# Designing a minibinder against a Kocuria GP-PDE protein

The target is a GP-PDE domain-containing protein from Kocuria, possibly just one domain of it. The site consists mostly of loops bearing aromatic side chains and arginines.

Target sequence: MRTRTTPLTDRLATDPLRWIRPTALPTAPRGREDTAGMTTAPAHLLIGHRGAAGVAPENTVAAFEVARSSGAQFFELDVQLSADGVPFAFHDPTPARTTNAAEVFPGRENDPVTSFTWAELQQLDAGSPFSDAFRGERIPHLDDAAEVARDAIGVFIEIKSPVTSPGIEHIIGERLRSDPRWQRLVRDGRIEVLGFDAASNQRFAVLAPEVPLQQLVYRVPDAETLARISTYAGQVGSNHRWLNAAAVDRVRAAGLGMSVYTVNAERNFNRMVALGVDRITTDFPVEFSRKHPATVGHAVAVR

Starting binder, 81 residues: MKDSAFDFTNEEFKVLFDFAERVSPGNGFTKEQLEYLLEADPEAQAELRELIRAIRSGESQKKLQKRFQKMYRKHRRRRRR

This is the structural model for those sequences.
């Protein structure tokens, strides 16, 4: 398989094992030929939540690889710091739900996940709680996401909790600047950082001004708050349940893009499309990319 | 939509959703059940504000889960009619 004439043509260059990825990039089923000189962008980007959490163990290489093969433009992951300062992909405050921590570290399964060293986290099976088919999946290092992404898919990095992972903004910024895999993604416009903590996002914007940011909220705030967000972020990401046309208009009026999470039912997906949102995060990137193909042939750099 | 219906702030949402994340693996308080109650009716929303106050006052996790489940069962029954 080689790429079509999409704007991401260089994303398929020089992968010596590219025939191992049998899925062609999505056909350009909706793109409008711009014969009138107008640029056409995709109606929306599709993002695989924690990779593809509906069909693979969340925040694992397996889930990231499902997203990479799905037709989604990005996958998203949550990042936290180990007790010894190593950045890893993990959502919950404790390892109990998505690992075998109760077996490996009995009595510690409800301890903060950030109280474990990287070596301890590497003893955990993050796959078998999802199903036996994924037994042996490890908690990934942040850099494993870049290795999966390579030239095929972009990465959204959520700063999970700066309070419980102090210094995480600096660690992420340093990885993005110093590791060639991350540098490539930044250069190609295939990275975005996300977070709920506005002060943390502002600190990250100073540390890595070249990296696009998304401010996460539970619902779209007022115009004054959106104006403040627009000084450091390009996107607002909201729970889809409480979004309406007036809220989308308010975000647009502030010069921001509109992202939504986590959309898993087709009815809700169709409503978000009808509202004209820019990005839709789902646990089911395979299903939704098949049902709602991306806009023809456009590489989409995040701002 | 619901922006004016319950007038929860993003800080109040954070209290509720952080609590749901802490207890969801252990049972009795799921994010889906919380979302259902937020959309149910003004009485459910007022009860969720009482839950926020109880969380902030340091009520035990077991007592908070019991409050939530009683609330959820009450409002689920009303909607089934």
């Amino acid at each position: 398989m080689r790429t079509r004439t999409t704007p991401l043509t260089d994303r398929l260059a020089t992968d010596p094992l590219r025939w191992i990825r049998p899925t062609a990039l999505p056909t350009a089923p909706r793109g409008r030929e711009d014969t009138a000189g107008m640029t056409t962008a995709p109606a929306h980007l599709l993002i695989g939540h924690r990779g593809a959490a509906g069909v693979a163990p969340e925040n694992t290489v397996a889930a990231f690889e499902v997203a990479r093969s799905s037709g989604a433009q990005f996958f998203e992951l949550d990042v936290q710091l180990s007790a010894d300062g190593v950045p890893f992909a993990f959502h919950d405050p404790t390892p109990a739900r998505t690992t075998n921590a109760a077996e490996v570290f009995p009595g510690r399964e409800n301890d903060p996940v950030t109280s474990f060293t990287w070596a301890e986290l590497q003893q955990l099976d993050a796959g078998s709680p999802f199903s036996d088919a994924f037994r042996g999946e490890r908690i990934p290092h942040l850099d494993d996401a870049a290795e999966v992404a390579r030239d095929a898919i972009g990465v959204f990095i959520e700063i999970k909790s700066p309070v419980t992972s102090p210094g995480i903004e600096h660690i992420i910024g340093e990885r993005l600047r110093s590791d060639p895999r991350w540098q490539r993604l930044v250069r190609d416009g295939r990275i975005e950082v996300l977070g709920f903590d506005a002060a943390s996002n502002q600190r990250f914007a100073v540390l890595a001004p070249e990296v696009p940011l998304q401010q996460l909220v539970y619902r779209v705030p007022d115009a004054e708050t959106l104006a403040r967000i627009s000084t450091y972020a390009g996107q607002v990401g909201s729970n889809h349940r409480w979004l309406n046309a007036a809220a989308v208009d308010r975000v647009r009026a502030a010069g921001l893009g509109m992202s939504v999470y986590t959309v898993n039912a087709e009815r809700n997906f169709n409503r978000m499309v009808a509202l004209g949102v820019d990005r839709i995060t789902t646990d089911f990137p395979v299903e939704f990319s098949r049902k709602h193909p991306a806009t023809v042939g456009h590489a989409v750099a995040v701002r | 939509m619901k922006d004016s219906a319950f007038d929860f702030t993003n800080e109040e949402f954070k209290v509720l959703f952080d609590f749901a994340e802490r207890v969801s693996p252990g049972n009795g308080f799921t994010k889906e059940q919380l979302e259902y109650l937020l959309e149910a009716d003004p009485e459910a929303q007022a009860e969720l504000r009482e839950l926020i106050r109880a969380i902030r006052s340091g009520e035990s996790q077991k007592k908070l889960q019991k409050r939530f489940q009683k609330m959820y069962r009450k409002h689920r029954r009303r909607r089934r009619r």

All structures and binding effects here are computed by a model, not measured. Substitutions always refer to the binder, and each variant is compared with the parent sequence, the best design so far.

## Helices 1 and 2 and their loops

Problem: What happens on changing phenylalanine 6 to methionine, asparagine 10 to tryptophan and lysine 14 to leucine?

Solution: Predicted affinity falls sharply, and the model cannot place the binder reliably. In the parent, Phe6 rests on target Trp242, Asn10 hydrogen-bonds to the backbone of target Tyr218 and Arg219, and Lys14 grazes Tyr218. Tryptophan may be too bulky to replace Asn10, but its effect is not isolated.

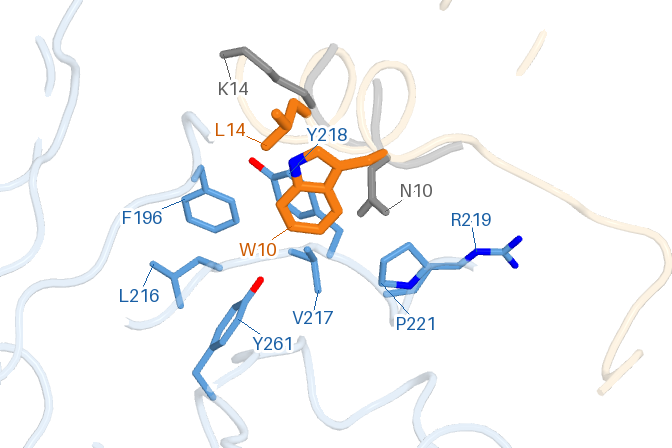
Asparagine 10 to tryptophan and lysine 14 to leucine, overlaid on the parent's pose near target Tyr218 and Arg219, with old side chains gray, new ones orange and target residues blue. Only one of the repeated predictions is pictured each time, with dashes for its possible hydrogen bonds; some don't hold up in repeat predictions, and the text doesn't count them.

Problem: What about aspartate 7 to glutamate, lysine 14 to valine and glutamate 35 to aspartate?

Solution: This variant is far inferior by the score, with no dependable pose. The parent's Asp7 and Lys14 hardly reach the target, whereas Glu35 hydrogen-bonds to target Asn239, salt-bridges to Arg241 and lies against Trp242. Aspartate may be too short for that network.

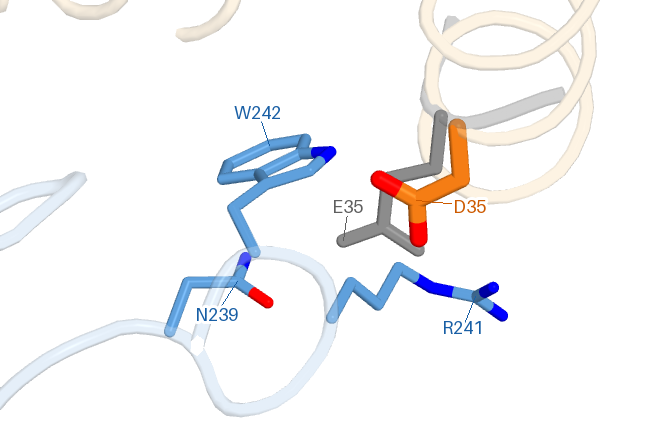
Glutamate 35 to aspartate, overlaid on the parent's pose by target Asn239, Arg241 and Trp242.

Problem: How do lysine 2 to arginine, glutamate 21 to glutamine and glutamate 39 to aspartate fare?

Solution: Predicted affinity is essentially unchanged, so the parent stays. Position 2 remains free, while Gln21 exchanges target His91 and a Lys160 salt bridge for Pro93. Asp39 keeps the bridge to target Arg241 but loses the Trp242 hydrogen bond, and Glu35 releases target Asn239. These contacts seem individually dispensable here.

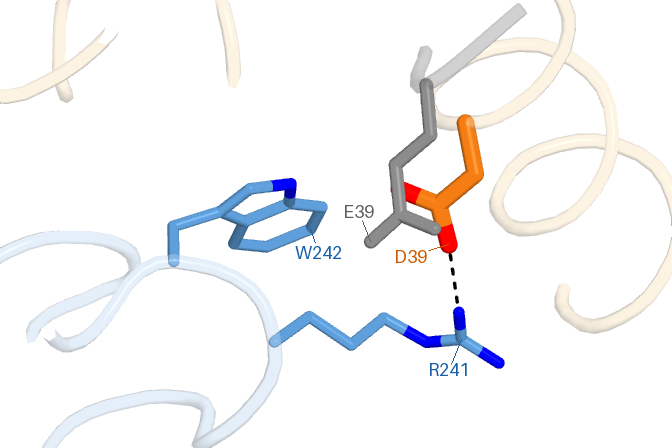
Glutamate 39 to aspartate beside target Arg241 and Trp242.

Problem: What follows from glutamate 21 to aspartate with leucine 38 to lysine?

Solution: The variant is predicted to bind much more weakly, and its placement is uncertain. The parent's Glu21 reaches target His91 and Lys160, and Leu38 covers target Trp242. Lysine would replace that hydrophobic cover with positive charge near target Arg241, a plausible penalty.

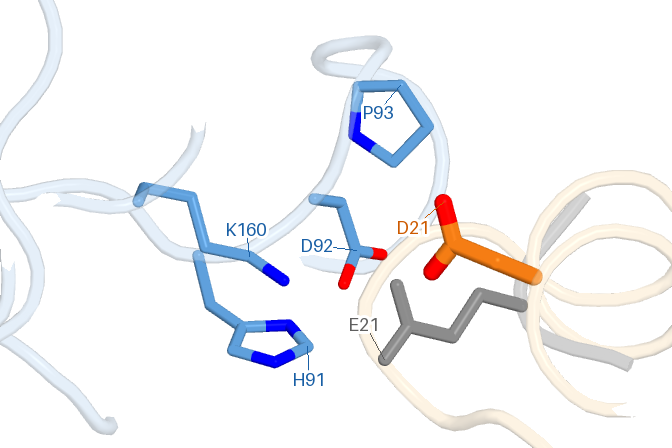
Glutamate 21 to aspartate, overlaid on the parent's pose near target His91 and Lys160.

Problem: What is the effect of proline 25 to tryptophan and glutamate 35 to glutamine?

Solution: Predicted affinity falls. Position 25 moves from target Arg97 to Asn110. Neutral Gln35 still touches target Arg241 but loses the salt bridge and the contacts with Asn239 and Trp242. Either substitution could be responsible.

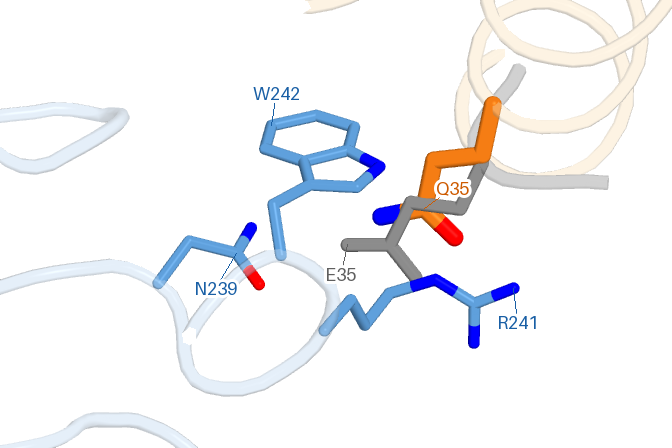
Glutamate 35 to glutamine among target Asn239, Arg241 and Trp242.

Problem: How does the binder respond to asparagine 10 to tyrosine and phenylalanine 17 to leucine?

Solution: It is greatly inferior by the score, and no trustworthy pose emerges. The parent's Phe17 lies against target Tyr218 and Trp242, which leucine may cover less well. This is also the second ring at position 10 to accompany a collapse, suggesting that asparagine's backbone hydrogen bonds matter.

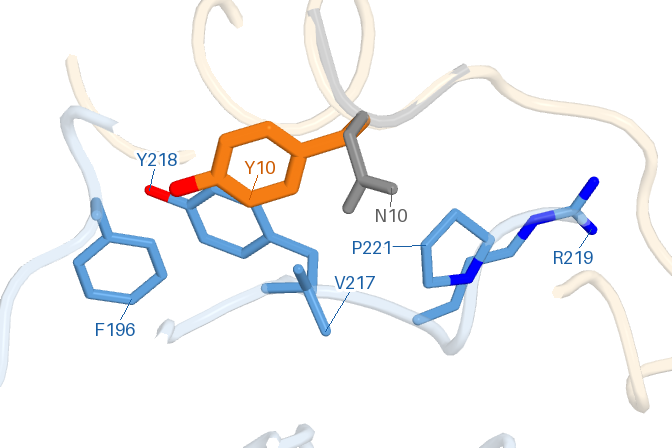
Asparagine 10 to tyrosine, overlaid on the parent's pose near target Tyr218 and Arg219.

Problem: What do phenylalanine 8 to tyrosine and glutamate 39 to isoleucine do?

Solution: Weaker binding is predicted. Position 8 loses its backbone hydrogen bond to target Arg219 and only brushes it. Uncharged Ile39 gives up both target Arg241 and Trp242, suggesting that an acid suits this spot better.

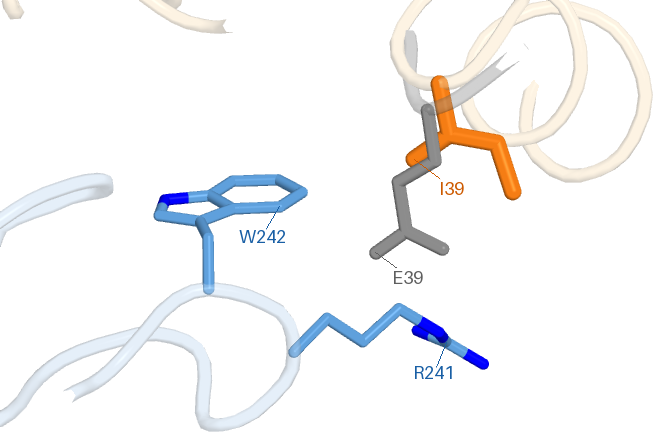
Glutamate 39 to isoleucine near target Arg241 and Trp242.

## The end of helix 1 and nearby positions

Problem: What results from glutamate 21 to aspartate with arginine 22 to tryptophan?

Solution: Predicted affinity rises, and this variant becomes the parent. Arg22 had no stable partner, but in a shifted pose Trp22 lies against target Pro93, Thr94 and Pro112, surfaces suited to a broad ring. Asp21 trades target His91 and Lys160 for Pro93, near the like-charged Asp92, and Glu35 loses target Asn239. The new packing probably outweighs these costs. Asp21 is evidently tolerable here, casting more suspicion on the earlier Lys38.

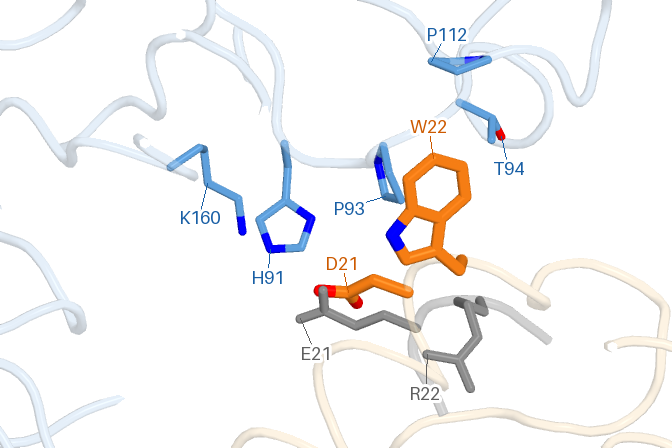
Glutamate 21 to aspartate and arginine 22 to tryptophan near target His91, Pro93, Thr94 and Pro112.

Problem: How about serine 24 to arginine, glycine 26 to glutamine and tyrosine 36 to aspartate?

Solution: The variant is superior by the score, and all three substitutions carry forward. None of these positions had a lasting contact. Now Arg24 leans on target Arg97 despite their like charges, Gln26 meets target Asn110, and Asp36 salt-bridges to target Arg241. Binder Asn10 also gains target Val217, and Glu35 regains Asn239 and Trp242. The benefit may be shared.

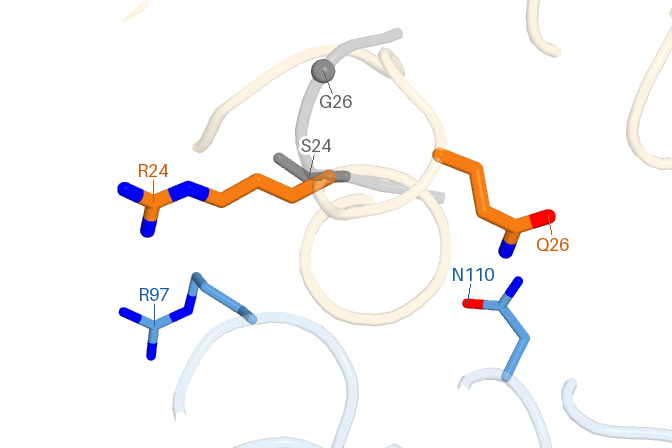
Serine 24 to arginine and glycine 26 to glutamine by target Arg97 and Asn110, with the old binder overlaid on the new pose.

Problem: What comes of phenylalanine 13 to leucine and glutamate 39 to aspartate?

Solution: This variant is predicted to bind more tightly and becomes the parent. The pose shifts, with position 13 keeping target Tyr218 and exchanging Trp242 for Arg219. Asp39 retains the salt bridge to target Arg241 and the hydrogen bond to Trp242, and now also presses against that ring. Smaller side chains may allow a closer fit.

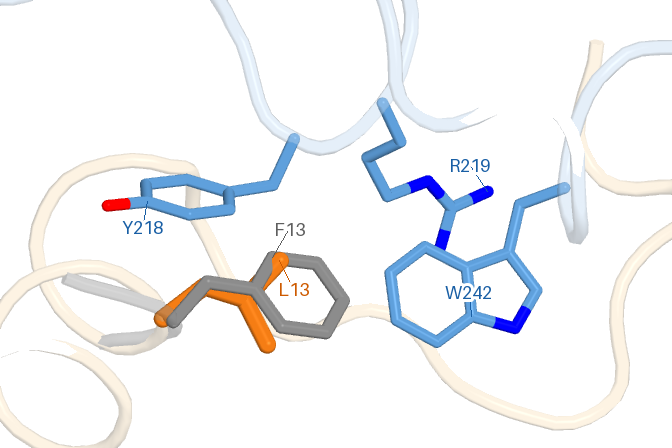
Phenylalanine 13 to leucine among target Tyr218, Arg219 and Trp242.

Problem: What happens with alanine 5 to valine, aspartate 21 to glutamate and proline 25 to alanine?

Solution: Predicted affinity falls steeply. Position 5 stays unengaged, and Glu21 moves from target Pro93 to His91, still near Asp92. Pro25 sat against target Ala96 and Arg97, which Ala25 only skims. Binder Trp22 loses target Pro112, while Arg24 bridges to Asp92 but approaches the positive Arg50. Proline's rigidity may have held this region in place.

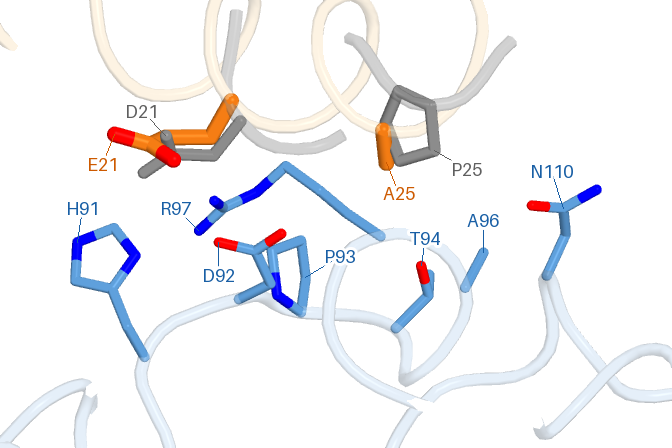
Proline 25 to alanine and aspartate 21 to glutamate near target His91, Pro93, Ala96 and Arg97.

Problem: And aspartate 18 to lysine with proline 25 to alanine?

Solution: Much weaker binding is predicted. Position 18 loses its faint contact with target Tyr218, and position 25 leaves target Ala96 and Arg97 for Asp92. Binder Trp22 again loses target Pro112, Arg24 again nears Arg50, and Asn10 loses Val217. The repetition points toward the missing proline.

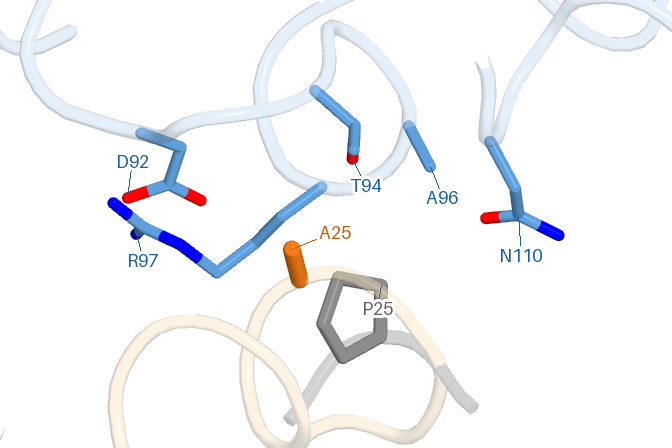
Proline 25 to alanine near target Asp92, Ala96 and Arg97.

## Position 14 and other interface edges

Problem: What do lysine 14 to alanine and aspartate 18 to lysine bring?

Solution: The score is about level, and the parent is kept. Ala14 still touches target Tyr218, while Lys18 turns to target Trp19 and Ile20. Binder Phe19 gains target Leu17 and Ile20, and binder Asp3 bridges to target Arg250, without net benefit. Tolerance of Lys18 here further implicates Ala25 in the previous variant.

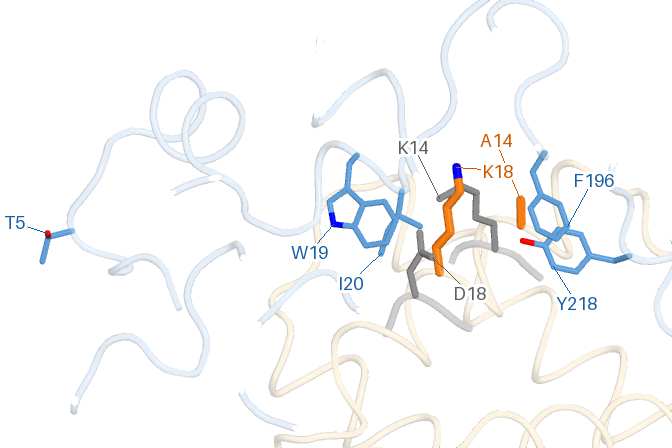
Lysine 14 to alanine and aspartate 18 to lysine near target Trp19, Ile20 and Tyr218.

Problem: How do phenylalanine 6 to aspartate, lysine 14 to alanine and aspartate 21 to glutamate perform?

Solution: The variant is inferior by the score. Phe6 lay against target Arg219 and Trp242, with a backbone hydrogen bond to Arg219, and Asp6 keeps none of this. Ala14 grazes target Tyr218, Glu21 adds target His91, and Asn10 loses target Val217. Removing the ring is a plausible cause.

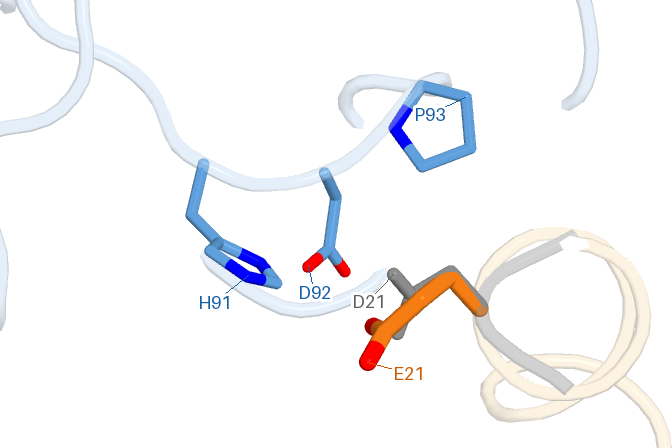
Aspartate 21 to glutamate beside target His91, Asp92 and Pro93.

Problem: What about lysine 14 to alanine with lysine 31 to glutamate?

Solution: Predicted affinity falls. Ala14 has less contact with target Tyr218 than lysine did. Lys31 sat near the like-charged target Arg50, yet Glu31 finds no partner. The contacts do not clearly explain the loss.

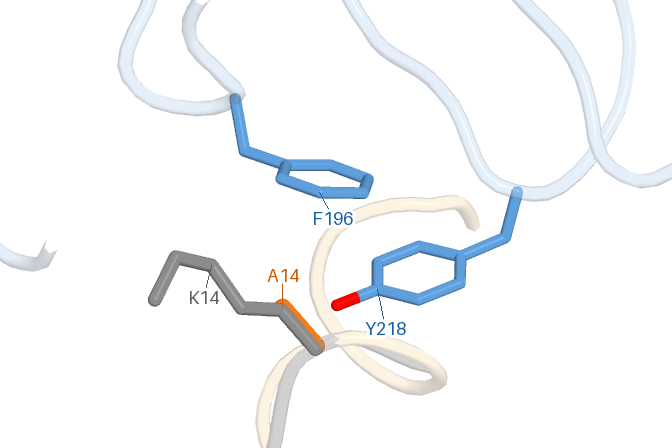
Lysine 14 to alanine near target Phe196 and Tyr218.

## What this target wants

The best design carries Leu13, Asp21, Trp22, Arg24, Gln26, Asp36 and Asp39. It has a confidently modelled interface and is far superior to the start by the score.

Final sequence: MKDSAFDFTNEELKVLFDFADWVRPQNGFTKEQLEDLLDADPEAQAELRELIRAIRSGESQKKLQKRFQKMYRKHRRRRRR

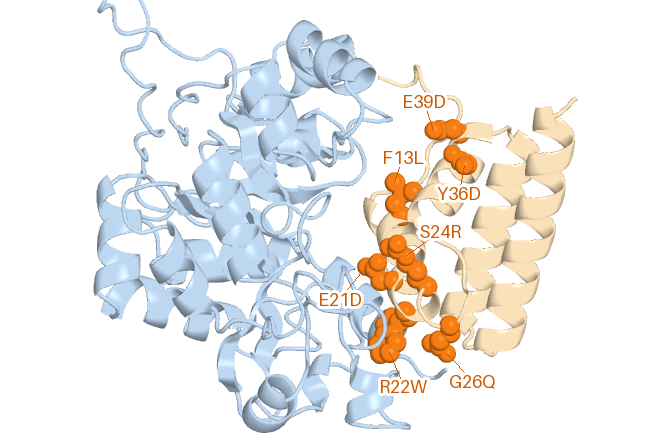
The final complex, with the target pale blue, the binder pale orange and side chains that differ from the start as orange spheres.

Because substitutions came in groups, preferences at single positions are inferences. The predictions favor hydrophobic binder residues (Phe6, Leu13, Phe17 and Leu38) around target Tyr218, Arg219 and Trp242, with a small polar Asn10 bonding to the target backbone. They favor three acids at target Arg241: the longer Glu35, plus Asp36 and Asp39. Along the target's Pro93 to Pro112 surface, they favor a broad Trp22 and a rigid Pro25, accompanied by Arg24 and Gln26.

They argue against rings at binder position 10, charges at 6 or 38, shortening or neutralizing Glu35, removing the acid at 39, and replacing Pro25. Extra peripheral contacts, or removal of an apparent charge repulsion, need not raise predicted affinity.